Biochemist: How can a nanobody grip a largely helical patch where greasy side chains sit among charged ones? The target is a SnoaL-like domain-containing protein from Actinomycetota.

Target sequence: MGSDDVETVRSIYEAFARGDVDAVFAAMVDDIEWDESPGMPYGGVYHGREEIVSKVFGPILTDVDGFTAEPDEILPLGEDRVFAQGRHGGRGARGPVDARFVHLWTVRDGKVTRYQQLADTQRFREAVGR

Starting nanobody: QVQLVESGGGLVQPGGSLRLSCVASGFTFGFTVMNWFRQAPGKEREFVAGVFIGENFAYYADSVKGRFTVSRDDAKNTVYLQMNSLKPEDTGVYYCKRGRIGGINNLWGQGTQVTVSS

Structure prediction before any mutation:
């Protein structure tokens, strides 16, 4: 149960790292809720693949060369959530991103239903210059 | 050699149309974002529009939604920006840019000038 959800989330990070966005969204429900920290340039709550790609992934890849999200730990958190903490990498217009993150994933029936990022928004904004 | 070359810019009257091309060479599309940026004199580069290659999903800055369309021709390794209902504030140098997850450097073209004036 909890270990299955951790492996689901781990597979998402692995898919993201290889650029397999189809695999990323295949692990999620169609109406996935994606909550970006308000302090990020991409801050907001988005629903579904189209919003996430257009409001989050697209802008991040526009601002940051070689963007990465590399978890250091992926742990079960209660009954239906997964905690991940790690570091964003890549280079913005003003310097390296090098911002820590926490991601909270809600997993129901083997699919992610909600994602929330808490991040070092100051480092991120300083790197991208906006 | 890895490069991006923009073309199709020019002088056009307000309300007119232009189609920009960005020809890519020397790399294979993986999961890639191909973006259009523009820079007006005295201003910083700003995002205009882009396409997520793996998704075949286009996205736009609010200022150009409904007027600009991004498309691509994979056989020609080319991304297009169709610009309709052009306004003087669309004036600037238009750049094509490649972005990748975890990948190697951003790649920028040299730009093509678009001037909208009567």
């Amino acid at each position: 149960m909890g270990s299955d959800d951790v492996e689901t989330v781990r597979s998402i990070y692995e898919a993201f790292a290889r650029g397999d966005v189809d695999a990323v969204f295949a692990a999620m429900v169609d109406d996935i809720e994606w909550d970006e920290s308000p302090g990020m340039p991409y801050g907001g709550v988005y629903h579904g693949r189209e919003e996430i790609v257009s409001k989050v992934f697209g802008p991040i890849l526009t601002d940051v060369d070689g963007f990465t999200a590399e978890p250091d730990e992926i742990l079960p958190l209660g009954e239906d959530r997964v905690f991940a903490q790690g570091r964003h990498g890549g280079r913005g217009a003003r310097g390296p991103v090098d911002a820590r993150f926490v991601h909270l994933w809600t997993v129901r029936d083997g699919k992610v239903t909600r994602y929330q990022q808490l991040a070092d928004t100051q480092r991120f904004r300083e790197a991208v210059g906006r | 050699q890895v490069q991006l070359v923009e073309s199709g810019g020019g002088l056009v009257q307000p309300g007119g149309s232009l189609r920009l091309s960005c020809v890519a060479s020397g790399f294979t599309f993986g999961f890639t974002v191909m973006n259009w940026f523009r820079q007006a004199p005295g201003k910083e580069r700003e995002f205009v529009a882009g396409v997520f290659i793996g998704e075949n999903f286009a996205y736009y800055a609010d200022s150009v939604k409904g007027r600009f369309t991004v498309s691509r021709d994979d056989a020609k390794n080319t991304v297009y920006l169709q610009m309709n209902s052009l306004k003087p504030e669309d004036t600037g140098v238009y750049y094509c840019k490649r972005g990748r997850i975890g990948g190697i450097n951003n790649l920028w073209g040299q730009g093509t000038q678009v001037t909208v004036s009567s």

Structural biologist: It has to cover the target's F16, V21, V53, F57 and L61 while accommodating its acidic D20, D22 and D65. At the start, binder F52 and I101 lie over that hydrophobic patch, and binder G102 makes a backbone hydrogen bond with target F67. All structures and binding effects here are computed, not measured.

Biochemist: What does the first trial, G103L in CDR3, do?

Structural biologist: Predicted binding is about unchanged. The glycine only grazes target G66, and leucine finds no lasting partner. Elsewhere, binder F47 gains contact with target T62, while binder E55, Y59 and K97 give up interactions. The starting design remains the running best.

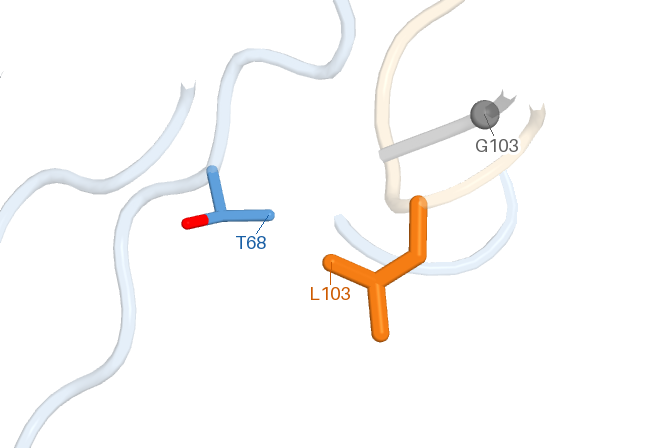
G103L beside target T68, with the old side chain gray, the new one orange and target residues blue. Each close-up shows one of several predicted models, with close polar atoms joined by dashes; the discussion ignores those that don't recur across predictions.

Biochemist: And N35T/F57Y, in CDR1 and CDR2?

Structural biologist: By the model, it is about as likely to bind, and it is not kept. Binder N35 hydrogen-bonds to target T62, and binder F57 rests against target E50, V53 and S54. The variant cannot be placed reliably, so whether the replacements do the same jobs is unknown.

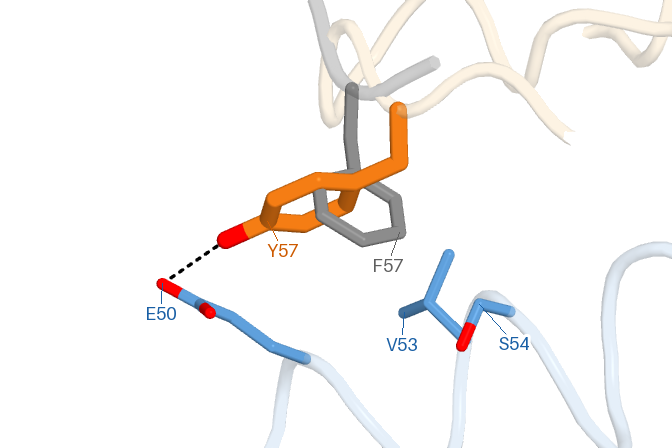
Binder F57Y with target E50, V53 and S54.

Biochemist: What about F31S/I101Y, in CDR1 and CDR3?

Structural biologist: That pair is predicted to bind worse. Binder F31 covers target G19 and V21, and binder I101 meets target F16 and L61. Serine may cover too little, or tyrosine may crowd the patch, but the new pose is uncertain and neither edit is isolated.

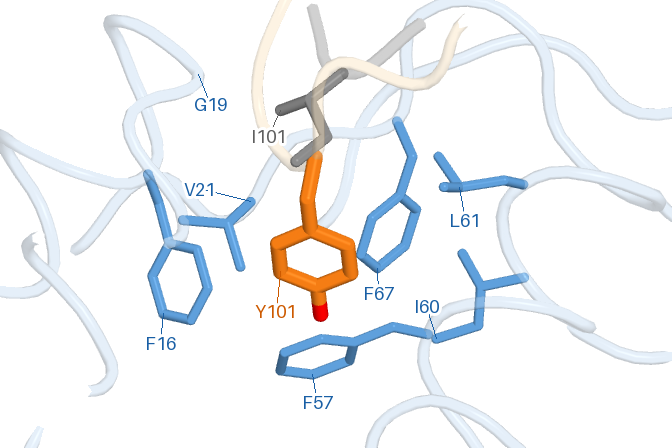
I101Y among target residues including F16, F57 and L61.

Biochemist: How does F31L/R100M fare, in the same loops?

Structural biologist: It leaves the predicted stability about the same, so the running best stands. Leucine keeps position 31 hydrophobic, and binder R100 only brushes target L61, G66 and F67 at this stage. That may explain the tolerance, though the new contacts are unresolved.

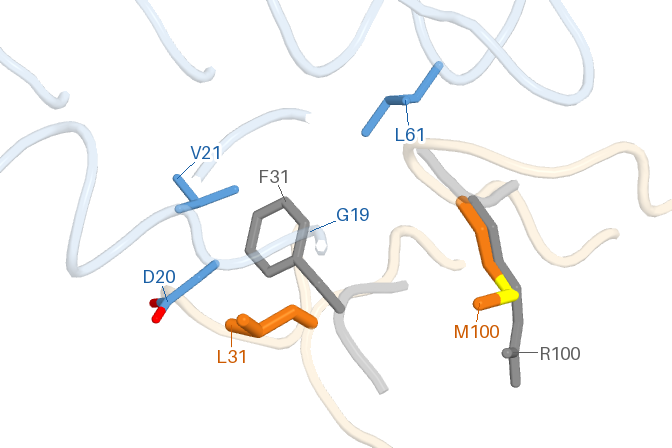
F31L/R100M with target G19, D20, V21 and L61.

Biochemist: What happens with E55V in CDR2?

Structural biologist: It is predicted to destabilize the complex. The glutamate touches target V21 and forms a salt bridge with target R49, despite lying near the like charge of target D22. Valine's placement is uncertain, but losing the polar interaction plausibly costs more than relieving the repulsion gains.

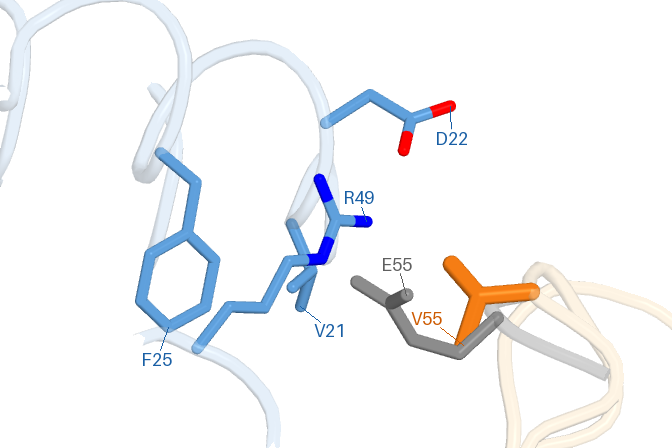
E55V laid onto the earlier design's pose, with target V21, D22, F25 and R49.

Biochemist: And G99W/R100Q in CDR3?

Structural biologist: The model makes this variant less likely to bind. Both original residues skim target L61, and there is no dependable pose for their replacements. Tryptophan could be too bulky here, but its effect cannot be separated from the loss of arginine.

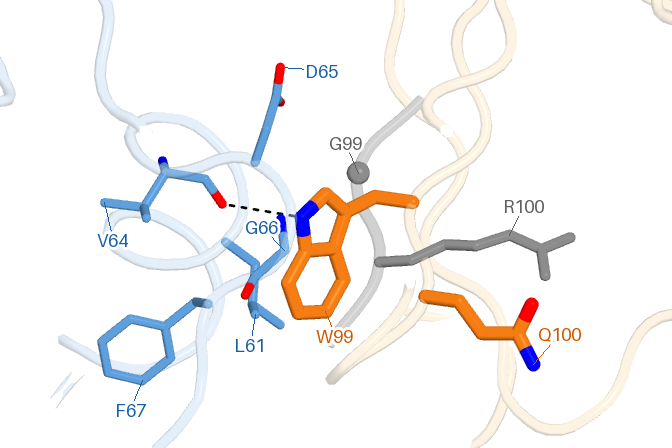
G99W/R100Q with target L61, V64, D65, G66 and F67.

Biochemist: What does F52Q/I101V do, across CDR2 and CDR3?

Structural biologist: Worse binding is predicted. Binder F52 lies against target V53, F57 and L61, and binder I101 also reaches that leucine. A polar amide and a shorter side chain probably bury this surface less well, although the variant's geometry is unclear.

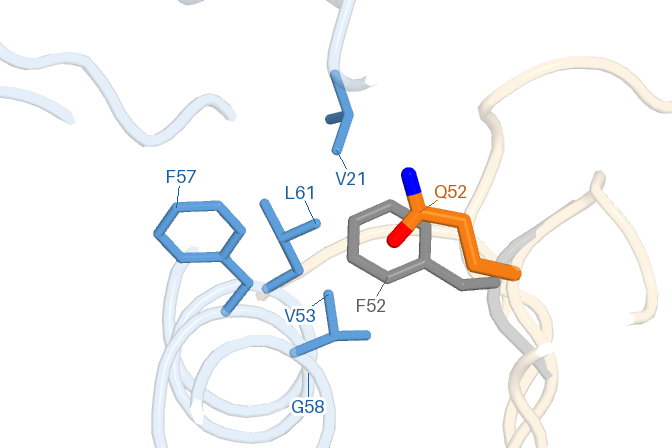
F52Q laid onto the earlier design's pose, with target V21, V53, F57, G58 and L61.

Biochemist: How about G54R in CDR2?

Structural biologist: This edit is predicted to stabilize the complex and enters the running best. Glycine has no steady partner, whereas arginine forms a salt bridge with target D22. The pose also shifts: binder F31 moves from target V21 to R18 and D20, and at target T62, binder F47 gains contact while binder N35 lets go. The gain may reflect both charge pairing and repositioning.

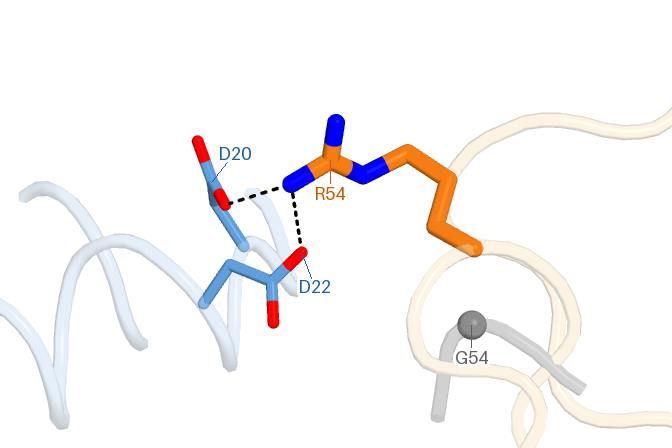
G54R with target D20 and D22.

Biochemist: What follows from R100Y in CDR3?

Structural biologist: It is predicted to bind far worse. In the shifted pose the arginine only lightly touches target R18 and G19, and the tyrosine variant has no trustworthy placement. Such faint contacts do not explain so large a loss.

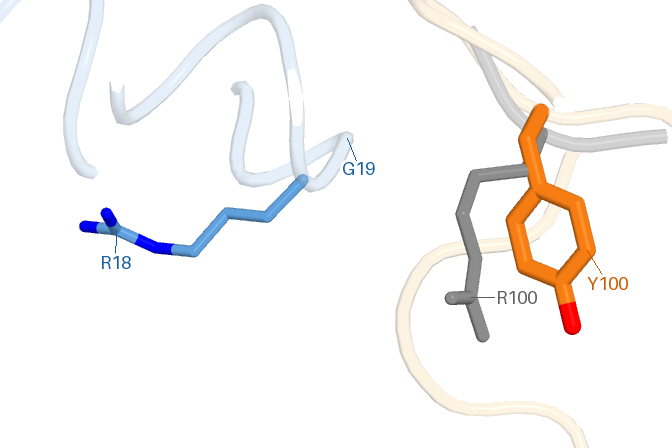
R100Y with target R18 and G19.

Biochemist: And N106R, further along that loop?

Structural biologist: By the model, it is far less likely to bind. The asparagine sits against target D65 and hydrogen-bonds to it. Arginine might seem a natural partner for aspartate, but no reliable pose emerges; perhaps its long side chain does not fit.

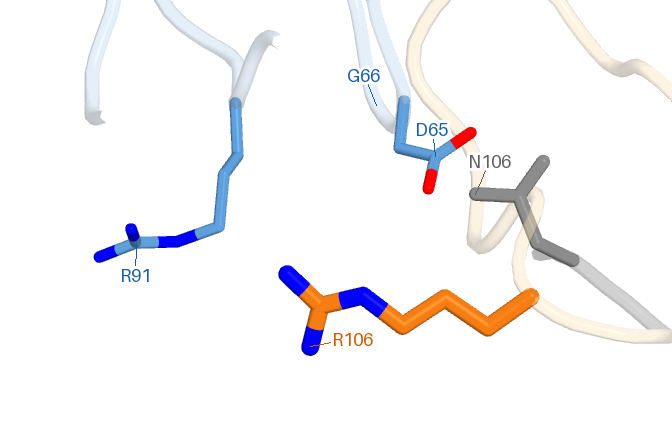
N106R with target D65, G66 and R91.

Biochemist: What about T32S/I101L, in CDR1 and CDR3?

Structural biologist: The pair is predicted to bind better, and both edits carry forward. Neither residue at binder position 32 holds a steady contact. Leucine keeps isoleucine's packing against target F16, F57 and L61, but loses its contact and backbone hydrogen bond with target G19. Meanwhile, binder K97 gains a hydrogen bond to the backbone of target L61, and the backbone of binder N106 bonds to target D65. Leucine's different branching may let the loop settle, though serine could contribute indirectly.

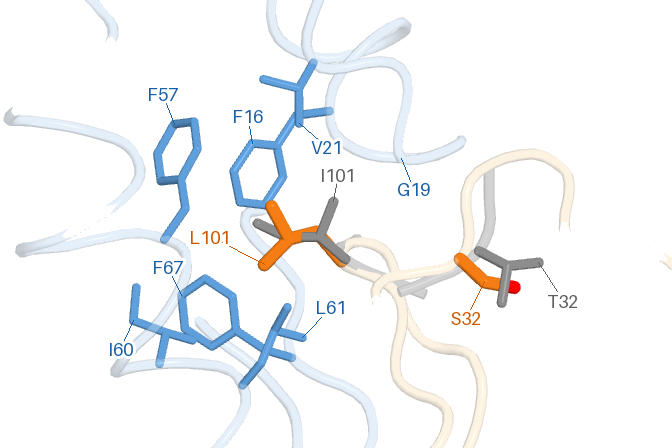
T32S/I101L with target residues including F16, G19, F57 and L61.

Biochemist: How does R100K in CDR3 compare?

Structural biologist: It is predicted to destabilize the complex. In the running best, R100 now lies along target R18 and G19 and hydrogen-bonds to the backbone of target A17. Lysine keeps the packing and charge but loses that bond, suggesting that arginine's reach and hydrogen-bonding geometry matter.

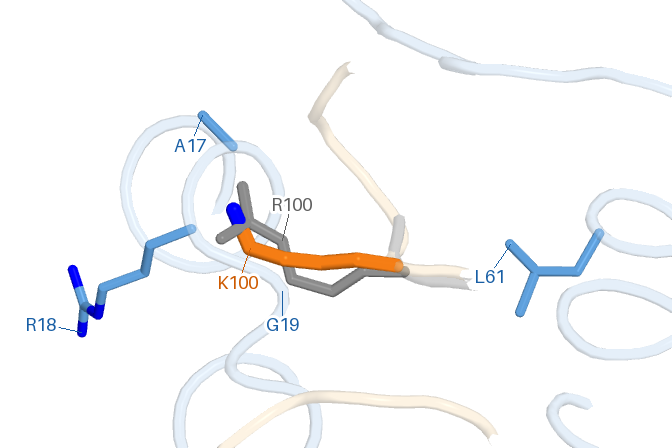
R100K with target A17, R18, G19 and L61.

Biochemist: And N105E, also in CDR3?

Structural biologist: The model finds it more likely to bind, making it the running best. Asparagine rests against target D65, while glutamate hardly reaches it. Weaker contact and an added negative charge near an aspartate do not explain the improvement.

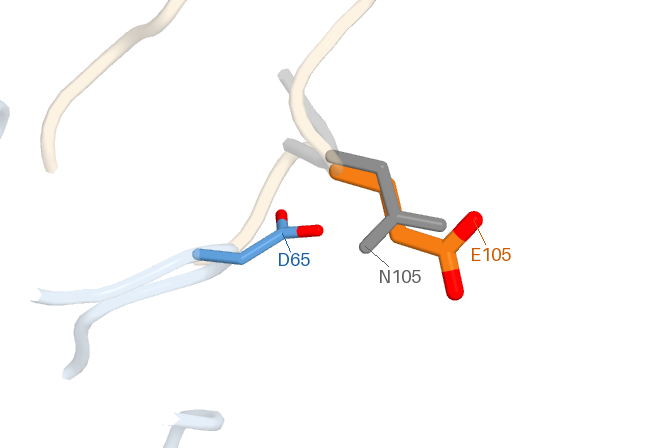
N105E with target D65.

Biochemist: What does N56S in CDR2 do?

Structural biologist: It is predicted to bind worse. Neither residue steadily touches the target, so the effect is presumably indirect. Among other changes, binder F52 loses target L61 and binder F31 trades target R18 for D22. Those shifts may outweigh the return of the binder's N35 hydrogen bond to target T62 and its E55 salt bridge to target R49.

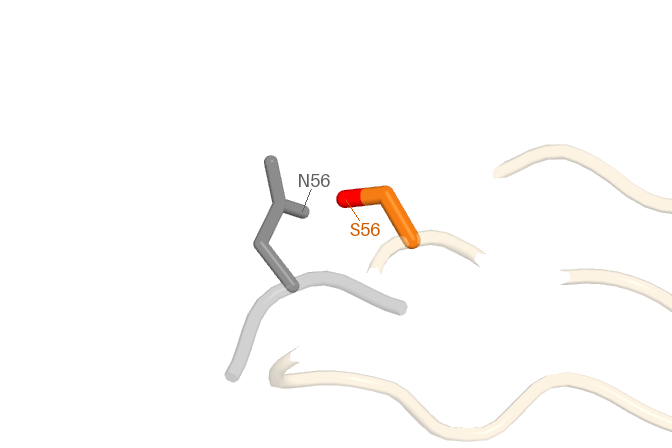
N56S, with no target residue close enough to be drawn.

Biochemist: What about F52Q/N106P, in CDR2 and CDR3?

Structural biologist: Together they are predicted to destabilize the complex greatly. Binder F52 spans target V21, V53, F57, G58 and L61, of which glutamine retains only V53. Proline stays against target D65 but cannot donate the backbone hydrogen bond. Binder F31 also loses target R18, G19 and D20. New salt bridges from binder E55 and K97, to target R49 and D65 respectively, apparently cannot replace so much packing.

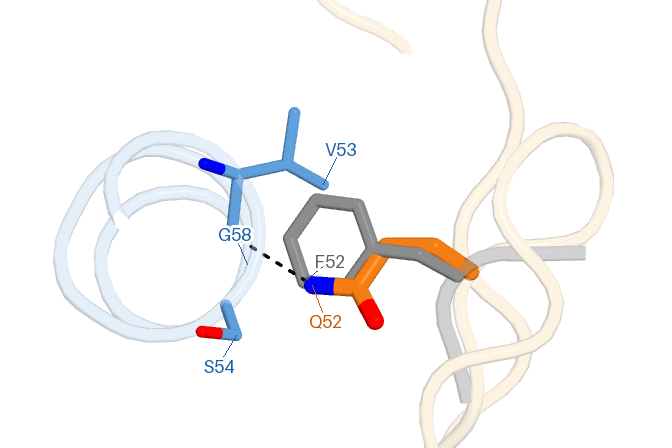
F52Q with target V53, S54 and G58, the old binder laid onto the new pose.

Biochemist: And E55D/R100S, in those same loops?

Structural biologist: Far worse binding is predicted. Binder E55 now nestles against target V21 and D22 and hydrogen-bonds to their backbone; the shorter aspartate pairs with target R49 instead. Serine merely grazes target L61, giving up arginine's hold on target A17, R18 and G19. Binder F31 and F52 also lose some packing. Both edits appear to loosen the same stretch of target, so neither takes the blame alone.

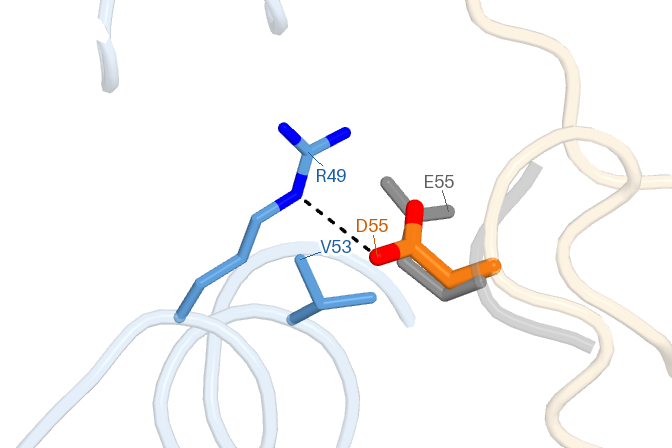
E55D with target R49 and V53, the old binder laid onto the new pose.

Biochemist: How does G99T/N106P in CDR3 fare?

Structural biologist: It is predicted to stabilize the complex, and both edits are kept. Threonine meets target L61, where glycine has no lasting contact. Proline again stays against target D65 without the backbone hydrogen bond, and binder K97 exchanges its bond to the backbone of target L61 for a salt bridge with target D65. Added packing and a stiffer loop could both help. Since proline is tolerated here, F52Q is the likelier culprit in F52Q/N106P.

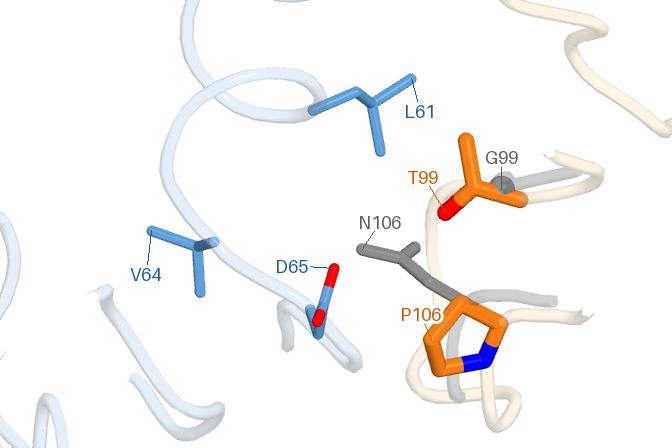
G99T/N106P with target L61, V64 and D65.

Biochemist: Which design is best overall?

Structural biologist: The one carrying T32S/G54R/G99T/I101L/N105E/N106P. It is predicted to bind far better than the start, with a confidently modelled interface.

Final sequence: QVQLVESGGGLVQPGGSLRLSCVASGFTFGFSVMNWFRQAPGKEREFVAGVFIRENFAYYADSVKGRFTVSRDDAKNTVYLQMNSLKPEDTGVYYCKRTRLGGIEPLWGQGTQVTVSS

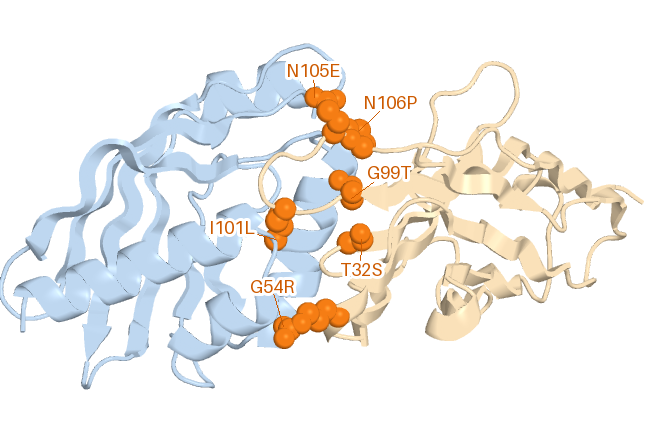
The whole final complex, with the target pale blue, the binder pale orange and side chains that differ from the start as orange spheres.

Biochemist: So what does this target want from a binder?

Structural biologist: The predictions favor a well-covered hydrophobic center around target F57 and L61, using the binder's aromatic F52, aliphatic L101 and compact V33 and T99. Binder F57 extends that cover over target V53, and framework F37 and F47 meet target T62.

Along target A17 to D22, they favor binder F31 for packing, and the long side chains of binder R100 and E55 for hydrogen bonds to the backbone. Arginine is favored at binder position 54, although its salt bridge is not among the final contacts. On the other flank, binder G102 and G103 bond backbone to backbone with target F67, binder K97 and P106 engage target D65, and framework E44 pairs with target R94.

On the binder, the predictions argue against valine at 55, serine at 56, lysine or tyrosine at 100 and arginine at 106. Paired edits also cast doubt on glutamine at 52 and large aromatics at 99 and 101. Here, a complementary charge seems to help only when the central packing and the bonds to the target's backbone largely survive.